Researcher: A lone tryptophan sits in a loop at the site of interest on our target, 60S ribosomal protein L14 from flowering plants (Mesangiospermae).

The target sequence is: MRYVEIGRLALVNYGKEYGRLLVIVDVIDQNKALVDAPDMVRSQMNLKRLSLTDIKIDIKRVPKKRALIEAMETAEGWNYQAGACKTQKGE

The starting design, a minibinder of 63 residues, is: SMSEEEMLRIMKRFVRQMPEFSPELKERAEKAESVDELMRLMKGSSPRPYRMMQQLREILENQ

Predicted complex (target, then binder):
Amino acid sequence: MRYVEIGRLALVNYGKEYGRLLVIVDVIDQNKALVDAPDMVRSQMNLKRLSLTDIKIDIKRVPKKRALIEAMETAEGWNYQAGACKTQKGE
Amino acid sequence: SMSEEEMLRIMKRFVRQMPEFSPELKERAEKAESVDELMRLMKGSSPRPYRMMQQLREILENQ
């Protein structure tokens, strides 16, 4: 299940950062989110530029950079939920 | 529509960021010459990284 929420991993789907993996760290409004990753400057991005993944990590809203890096470096913290969506499609 | 070369590049970047992959597996992934080769490598490694890579491929193909 892919909701716009704090901790949701997303991929940039437009522009020179196409395919970059980042994390939603705050939801600013219905069109914009604050996004971050270990090797980028935390910035605001239009949600239309993002393709949501099924991966969520457990973080606080607007975490310190160090906490974000630690959460992303912990394999057990990556919660993958795609399996719930692909069972019997009525075939 | 995205070329296979660009898709492979993006998928390799994702592998570099995943904490579950050993340095040895990450090095092998960098040497993959096709998306299919990379997916075979991921399938042989462990189930969770493989599922994440499948999702990444689906997202990229739908863009």

Modeller: All the structures and outcomes here are computed predictions, with no experimental confirmation. Each step alters the parent sequence, meaning the best design so far, and is judged against it.

Researcher: The first step puts R13->M and F14->W in the binder's first helix, and P19->Q in a loop. What happens?

Modeller: The combination is predicted to impair binding, so the starting design remains the parent sequence. Neither version can be placed reliably on the target, which leaves no contacts to explain the difference.

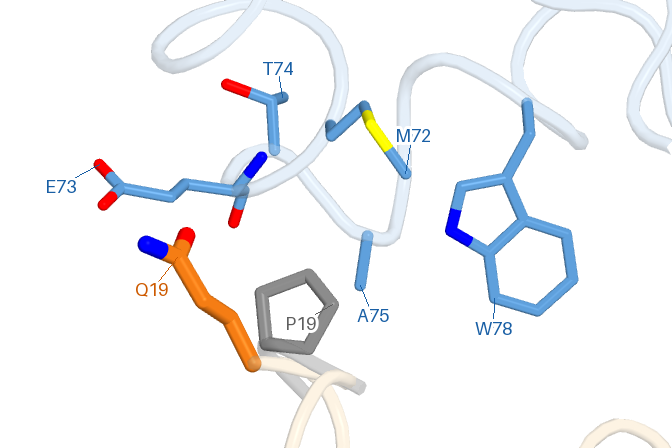
P19->Q near target residues M72 to A75 and W78, with the old side chain gray, the new one orange and the target's residues blue. Only one of the repeated predictions is pictured each time, with dashes for its possible hydrogen bonds; the discussion ignores those that don't recur across predictions.

Researcher: What about M2->Q with F14->L, both in the first helix?

Modeller: This is expected to be a far stronger binder, and it becomes the parent sequence. The binder now takes a defined position, with L14 against the target's L21, while Q2 makes no lasting contact. Leucine may fit that hydrophobic strand better than a bulky aromatic ring, although the two substitutions are not tested separately.

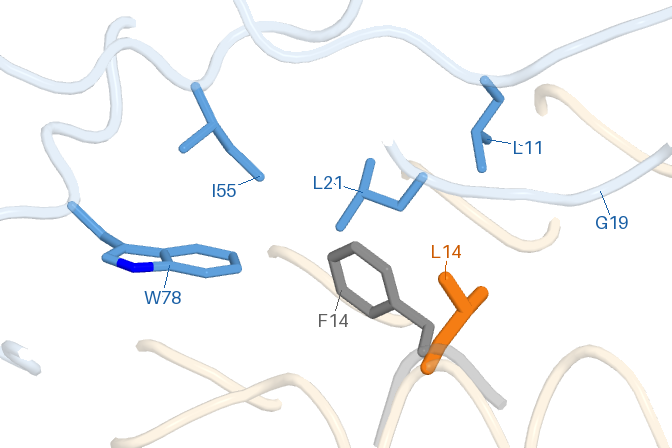
F14->L with target residues L11, G19, L21, I55 and W78.

Researcher: Next come R9->K in the first helix, and R51->L and M53->L in the fourth.

Modeller: Together they are predicted to improve binding, and all three are carried forward. None of the old side chains holds a target contact, and of the new ones only L51 grazes the target, at Y80. Elsewhere, binder Q2 now rests on target Y18, and binder L56 on target L21. The benefit may therefore be indirect.

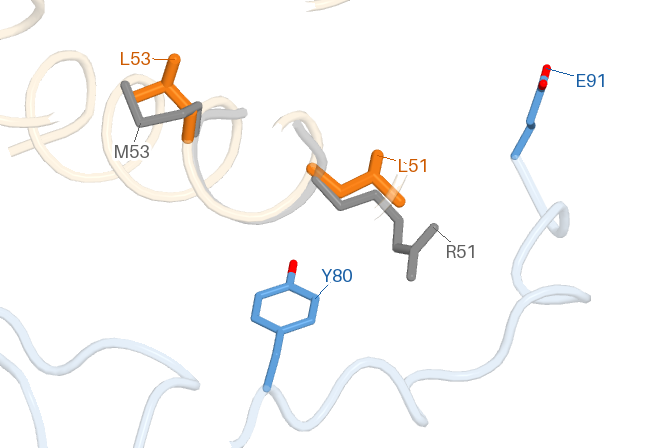
R51->L and M53->L with target residues Y80 and E91.

Researcher: Suppose Q2->M restores the methionine, alongside A32->I in a binder loop.

Modeller: That pair is predicted to be severely damaging and is dropped. In the parent sequence, Q2 lies against target Y18 and A32 has no stable partner on the target. The variant has no dependable binding position, and this step alone cannot say which substitution is responsible.

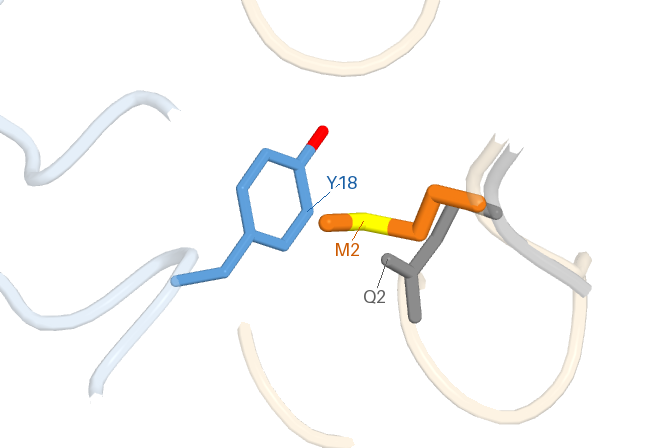
Q2->M beside target Y18, with the variant superimposed on the parent's pose.

Researcher: And A32->I by itself?

Modeller: It is predicted to weaken binding greatly, so alanine stays. Neither residue keeps contact with the target, yet the binder shifts. Its Q17 and R48 lose hydrogen bonds to the backbone of target L21 and W78, respectively, and its E20 leaves target A75. The larger, branched side chain may distort the binder's own fold, which could also account for the previous step.

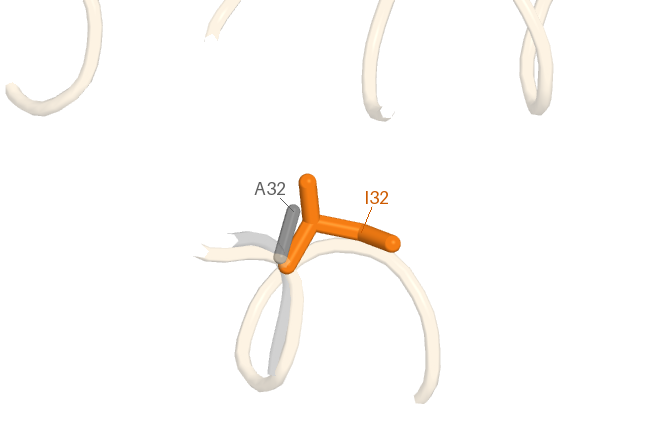
A32->I, with the parent binder superimposed on the new pose and no target residue near enough to show.

Researcher: What does L56->A do in the fourth helix?

Modeller: A weaker binder is expected, and leucine is retained. L56 fits against target L11, L21, T53 and I55, whereas alanine only brushes L11. The hydrogen bonds from binder Q17 and R48 also go, as does Q55's packing on target D54. New contacts, from R48 to target Y80 and I59 to target S51, apparently cannot compensate for uncovering a largely hydrophobic patch.

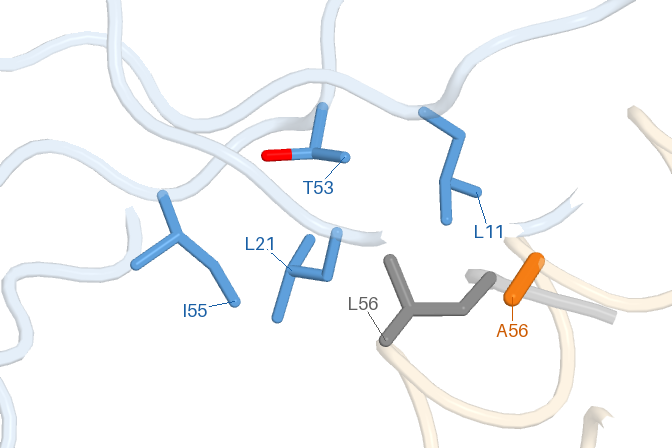
L56->A with target residues L11, L21, T53 and I55.

Researcher: How does E4->D, early in the first helix, fare?

Modeller: It is predicted to be advantageous and joins the parent sequence. Aspartate keeps the negative charge on a shorter side chain, and neither residue engages the target. Binder Q2 loses its contact with target Y18, and Q17 its hydrogen bond to target L21, so the contacts do not explain the gain.

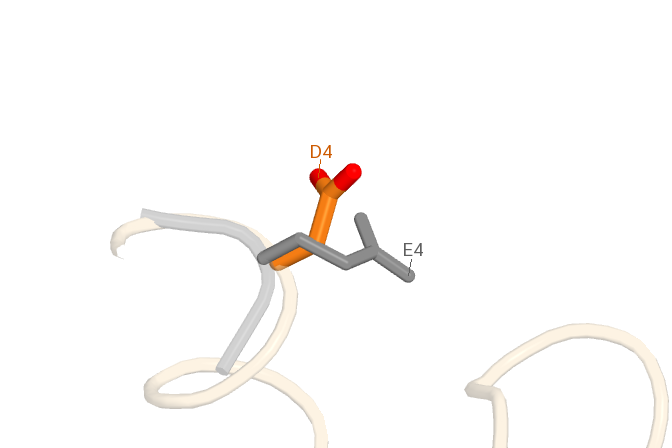
E4->D, with no target residue within drawing range.

Researcher: Now take Q17->S in the first helix and Q55->R in the fourth.

Modeller: These are predicted to impair binding heavily, and neither is kept. The parent's Q17 only skims target L21, D39, M72 and W78. Its Q55 hydrogen bonds to both the backbone and side chain of target D54, and lies against D54 and Y80. The variant cannot be positioned with confidence. Arginine might miss glutamine's bonding geometry despite complementing the aspartate's charge, but serine could contribute too.

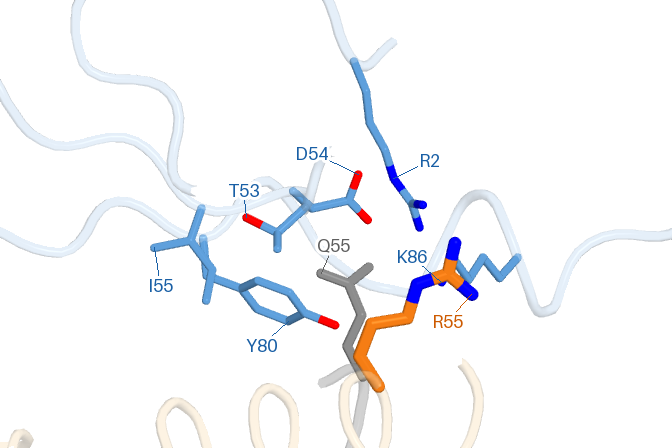
Q55->R, overlaid on the parent's pose, with target residues including R2, D54 and Y80.

Researcher: What if the fourth helix takes R48->I, L51->K and Q55->D together?

Modeller: The result is expected to be a much weaker binder and is set aside. No reliable arrangement replaces the parent's contacts with target W78, Y80 and D54. Isoleucine's side chain cannot donate the hydrogen bond that R48 gives the W78 backbone, and aspartate would bring negative charge close to D54. Either could matter, as could the lysine.

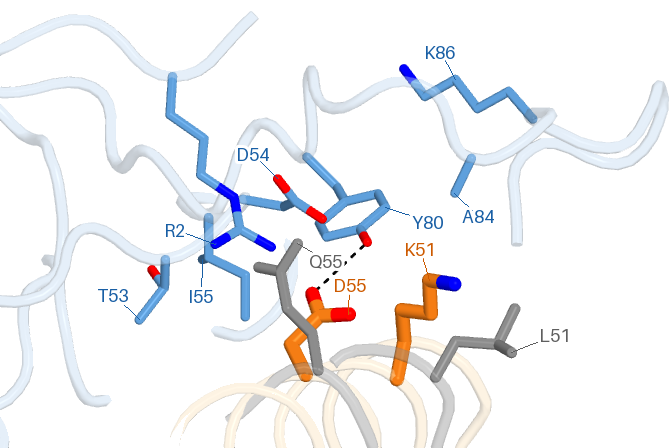
Q55->D and L51->K with target residues including R2, D54, Y80 and K86.

Researcher: K9->R and L51->R return two binder positions to their starting residues. What follows?

Modeller: The reversal is predicted to weaken binding, so K9 and L51 stay. Position 9 has no persistent contact either way, while R51 gives up leucine's light touch on target Y80. Binder R48 loses its bond to target W78, and L56 comes off target L21, although Q17 regains its bond there. The cost may lie in how the fourth helix sits.

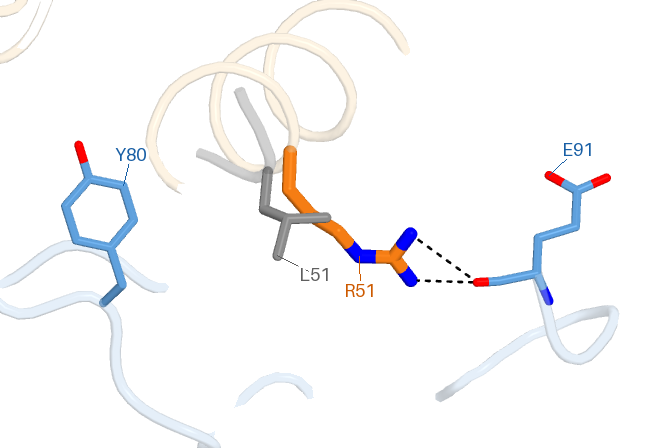
L51->R with target residues Y80 and E91.

Researcher: How about Q17->E, with P19->Y in the loop just after it?

Modeller: They are predicted to be very damaging, and the parent sequence stands. P19 normally nestles against target E73, T74, A75 and W78, but the variant finds no convincing placement. Tyrosine may disrupt a loop shaped by proline's rigid ring, and glutamate may be repelled by target D39, which Q17 lightly touches. Their effects cannot be separated here.

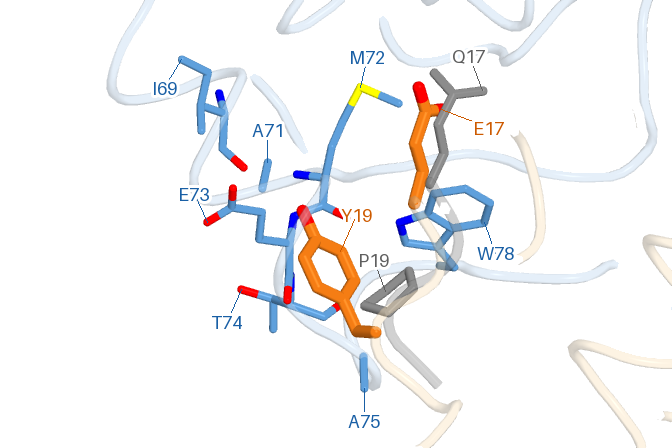
P19->Y and Q17->E, overlaid on the parent's pose, with target residues including M72 to A75 and W78.

Researcher: Another step combines M7->R in the first helix, M18->E in the loop and L60->M in the fourth helix.

Modeller: This is predicted to weaken binding sharply and is discarded. In the parent, M7 grazes target Y18 and M18 leans on target W78. L60 covers target L11, Y18 and G19, and its backbone hydrogen bonds to Y18. The variant has no trustworthy pose. Putting charges beside two aromatic rings in place of methionines is a plausible cause, though the leucine's shape may also be missed.

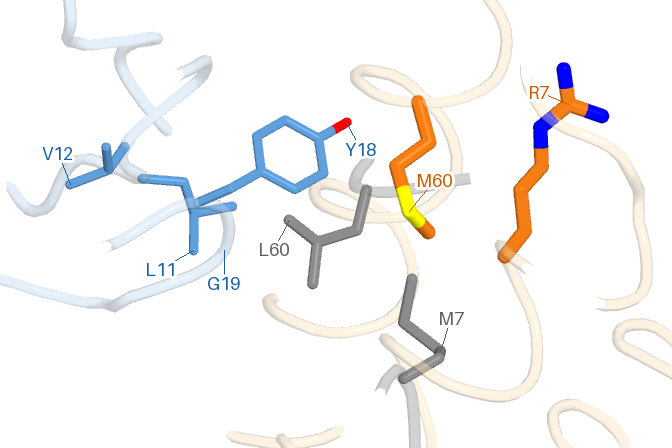
L60->M and M7->R with target residues L11, V12, Y18 and G19.

Researcher: What comes of L51->Y and Q55->M in the fourth helix?

Modeller: A far weaker binder is expected, so both are rejected. Y51 does not keep leucine's slight contact with target Y80. M55 rests on target T53, without glutamine's hydrogen bonds to D54. Binder M52 also leaves target W78, while R48 gains contact with Y80. Losing the polar pairing probably hurts, but the tyrosine may share the blame.

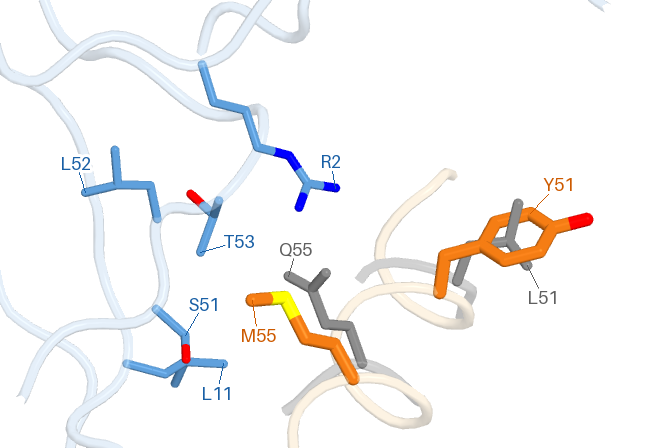
Q55->M and L51->Y, with the parent binder superimposed on the new pose, near target R2, L11 and S51 to T53.

Researcher: And E20->L in the loop, paired with I59->V in the fourth helix?

Modeller: The pair is predicted to impair binding and is not adopted. L20 keeps glutamate's contact with target A75 and adds W78. V59 still meets target L11 but trades T53 for S51, and binder L56 swaps target L21 for I55. Altered packing over the strands may outweigh the extra loop contact.

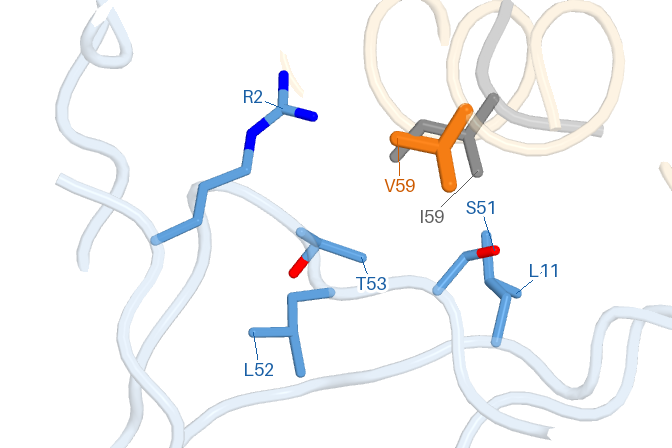
I59->V with target residues R2, L11, S51, L52 and T53.

Researcher: What does M7->K do alone in the first helix?

Modeller: It is predicted to be highly damaging, so methionine remains. M7's faint contact with target Y18 disappears, and so does the hydrogen bond from binder L60's backbone to that tyrosine, which bonds to binder Q63 instead. Together with the earlier arginine variant, this suggests that positive charge suits position 7 poorly, although such modest contact changes hardly explain the size of the loss.

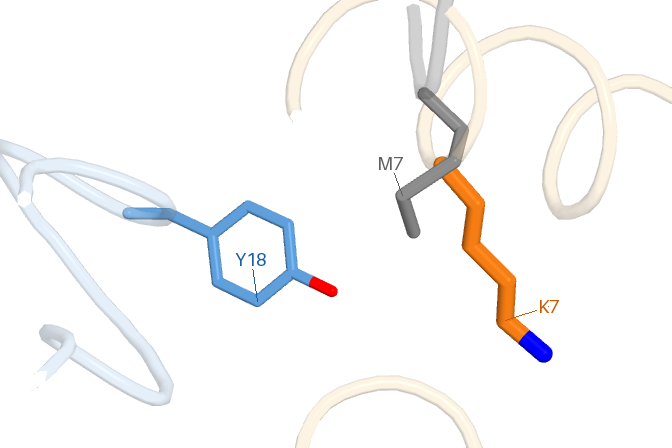
M7->K beside target Y18.

Researcher: And M18->F in the loop?

Modeller: That substitution is predicted to weaken binding and is left out. Methionine contacts target W78, while phenylalanine reaches I55 and Y80 as well. Binder Q17 gains a hydrogen bond to target L21, E20 gains one to Y80, and R48 settles against Y80. However, R48's bond and M52's packing with W78 are lost, along with Q55's contact with Y80. The rigid ring seems to make its contacts at its neighbours' expense.

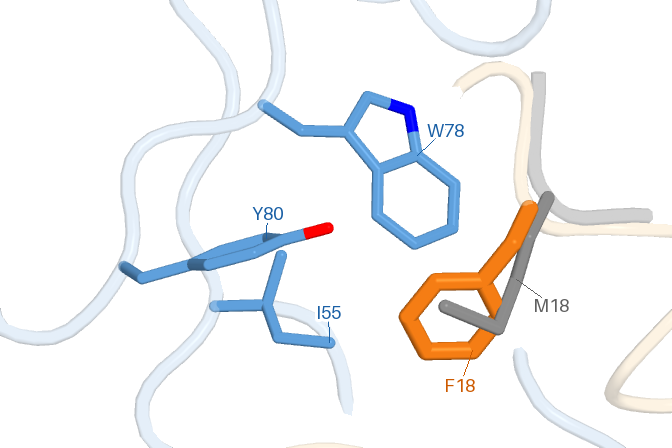
M18->F with target residues I55, W78 and Y80.

Researcher: Which design comes out best overall?

Modeller: The one carrying M2->Q, E4->D, R9->K, F14->L, R51->L and M53->L. It is expected to be a far stronger binder than the starting design, and its interface is confidently predicted.

Its sequence is: SQSDEEMLKIMKRLVRQMPEFSPELKERAEKAESVDELMRLMKGSSPRPYLMLQQLREILENQ

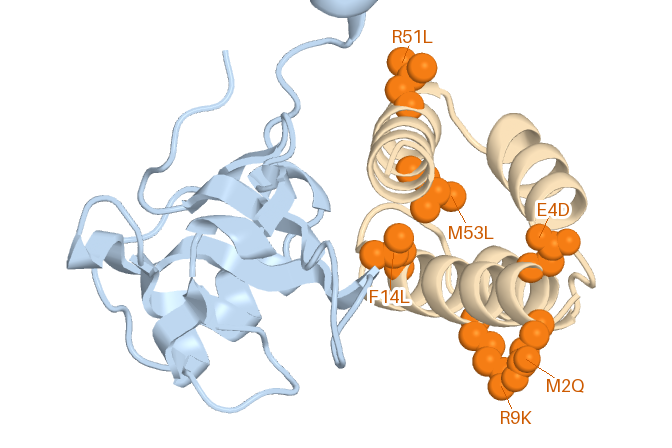
The whole final complex, with the target pale blue, the binder pale orange and side chains that differ from the start as orange spheres.

Researcher: So what does this target want from a binder?

Modeller: The predictions favor aliphatic side chains over the target's strands: binder L14 on L21, L56 on L11, L21 and T53, and I59 on L11 and T53. Binder I10 and L60 extend that cover to target Y18 and G19, and R13 lies against target R20 despite their like charges.

Around target W78, they favor flexible methionines at binder positions 18 and 52, proline at 19 and a hydrogen bond donor such as arginine at 48, with E20 on nearby target A75. Glutamine at 55 appears to suit target D54, though it is never changed alone.

They disfavor shrinking binder L56 to alanine, an aromatic ring at 18, positive charge at 7 and branched bulk at 32, even though that position makes no steady contact. Extra contacts do not appear to help when they displace those already made with target L21 and W78.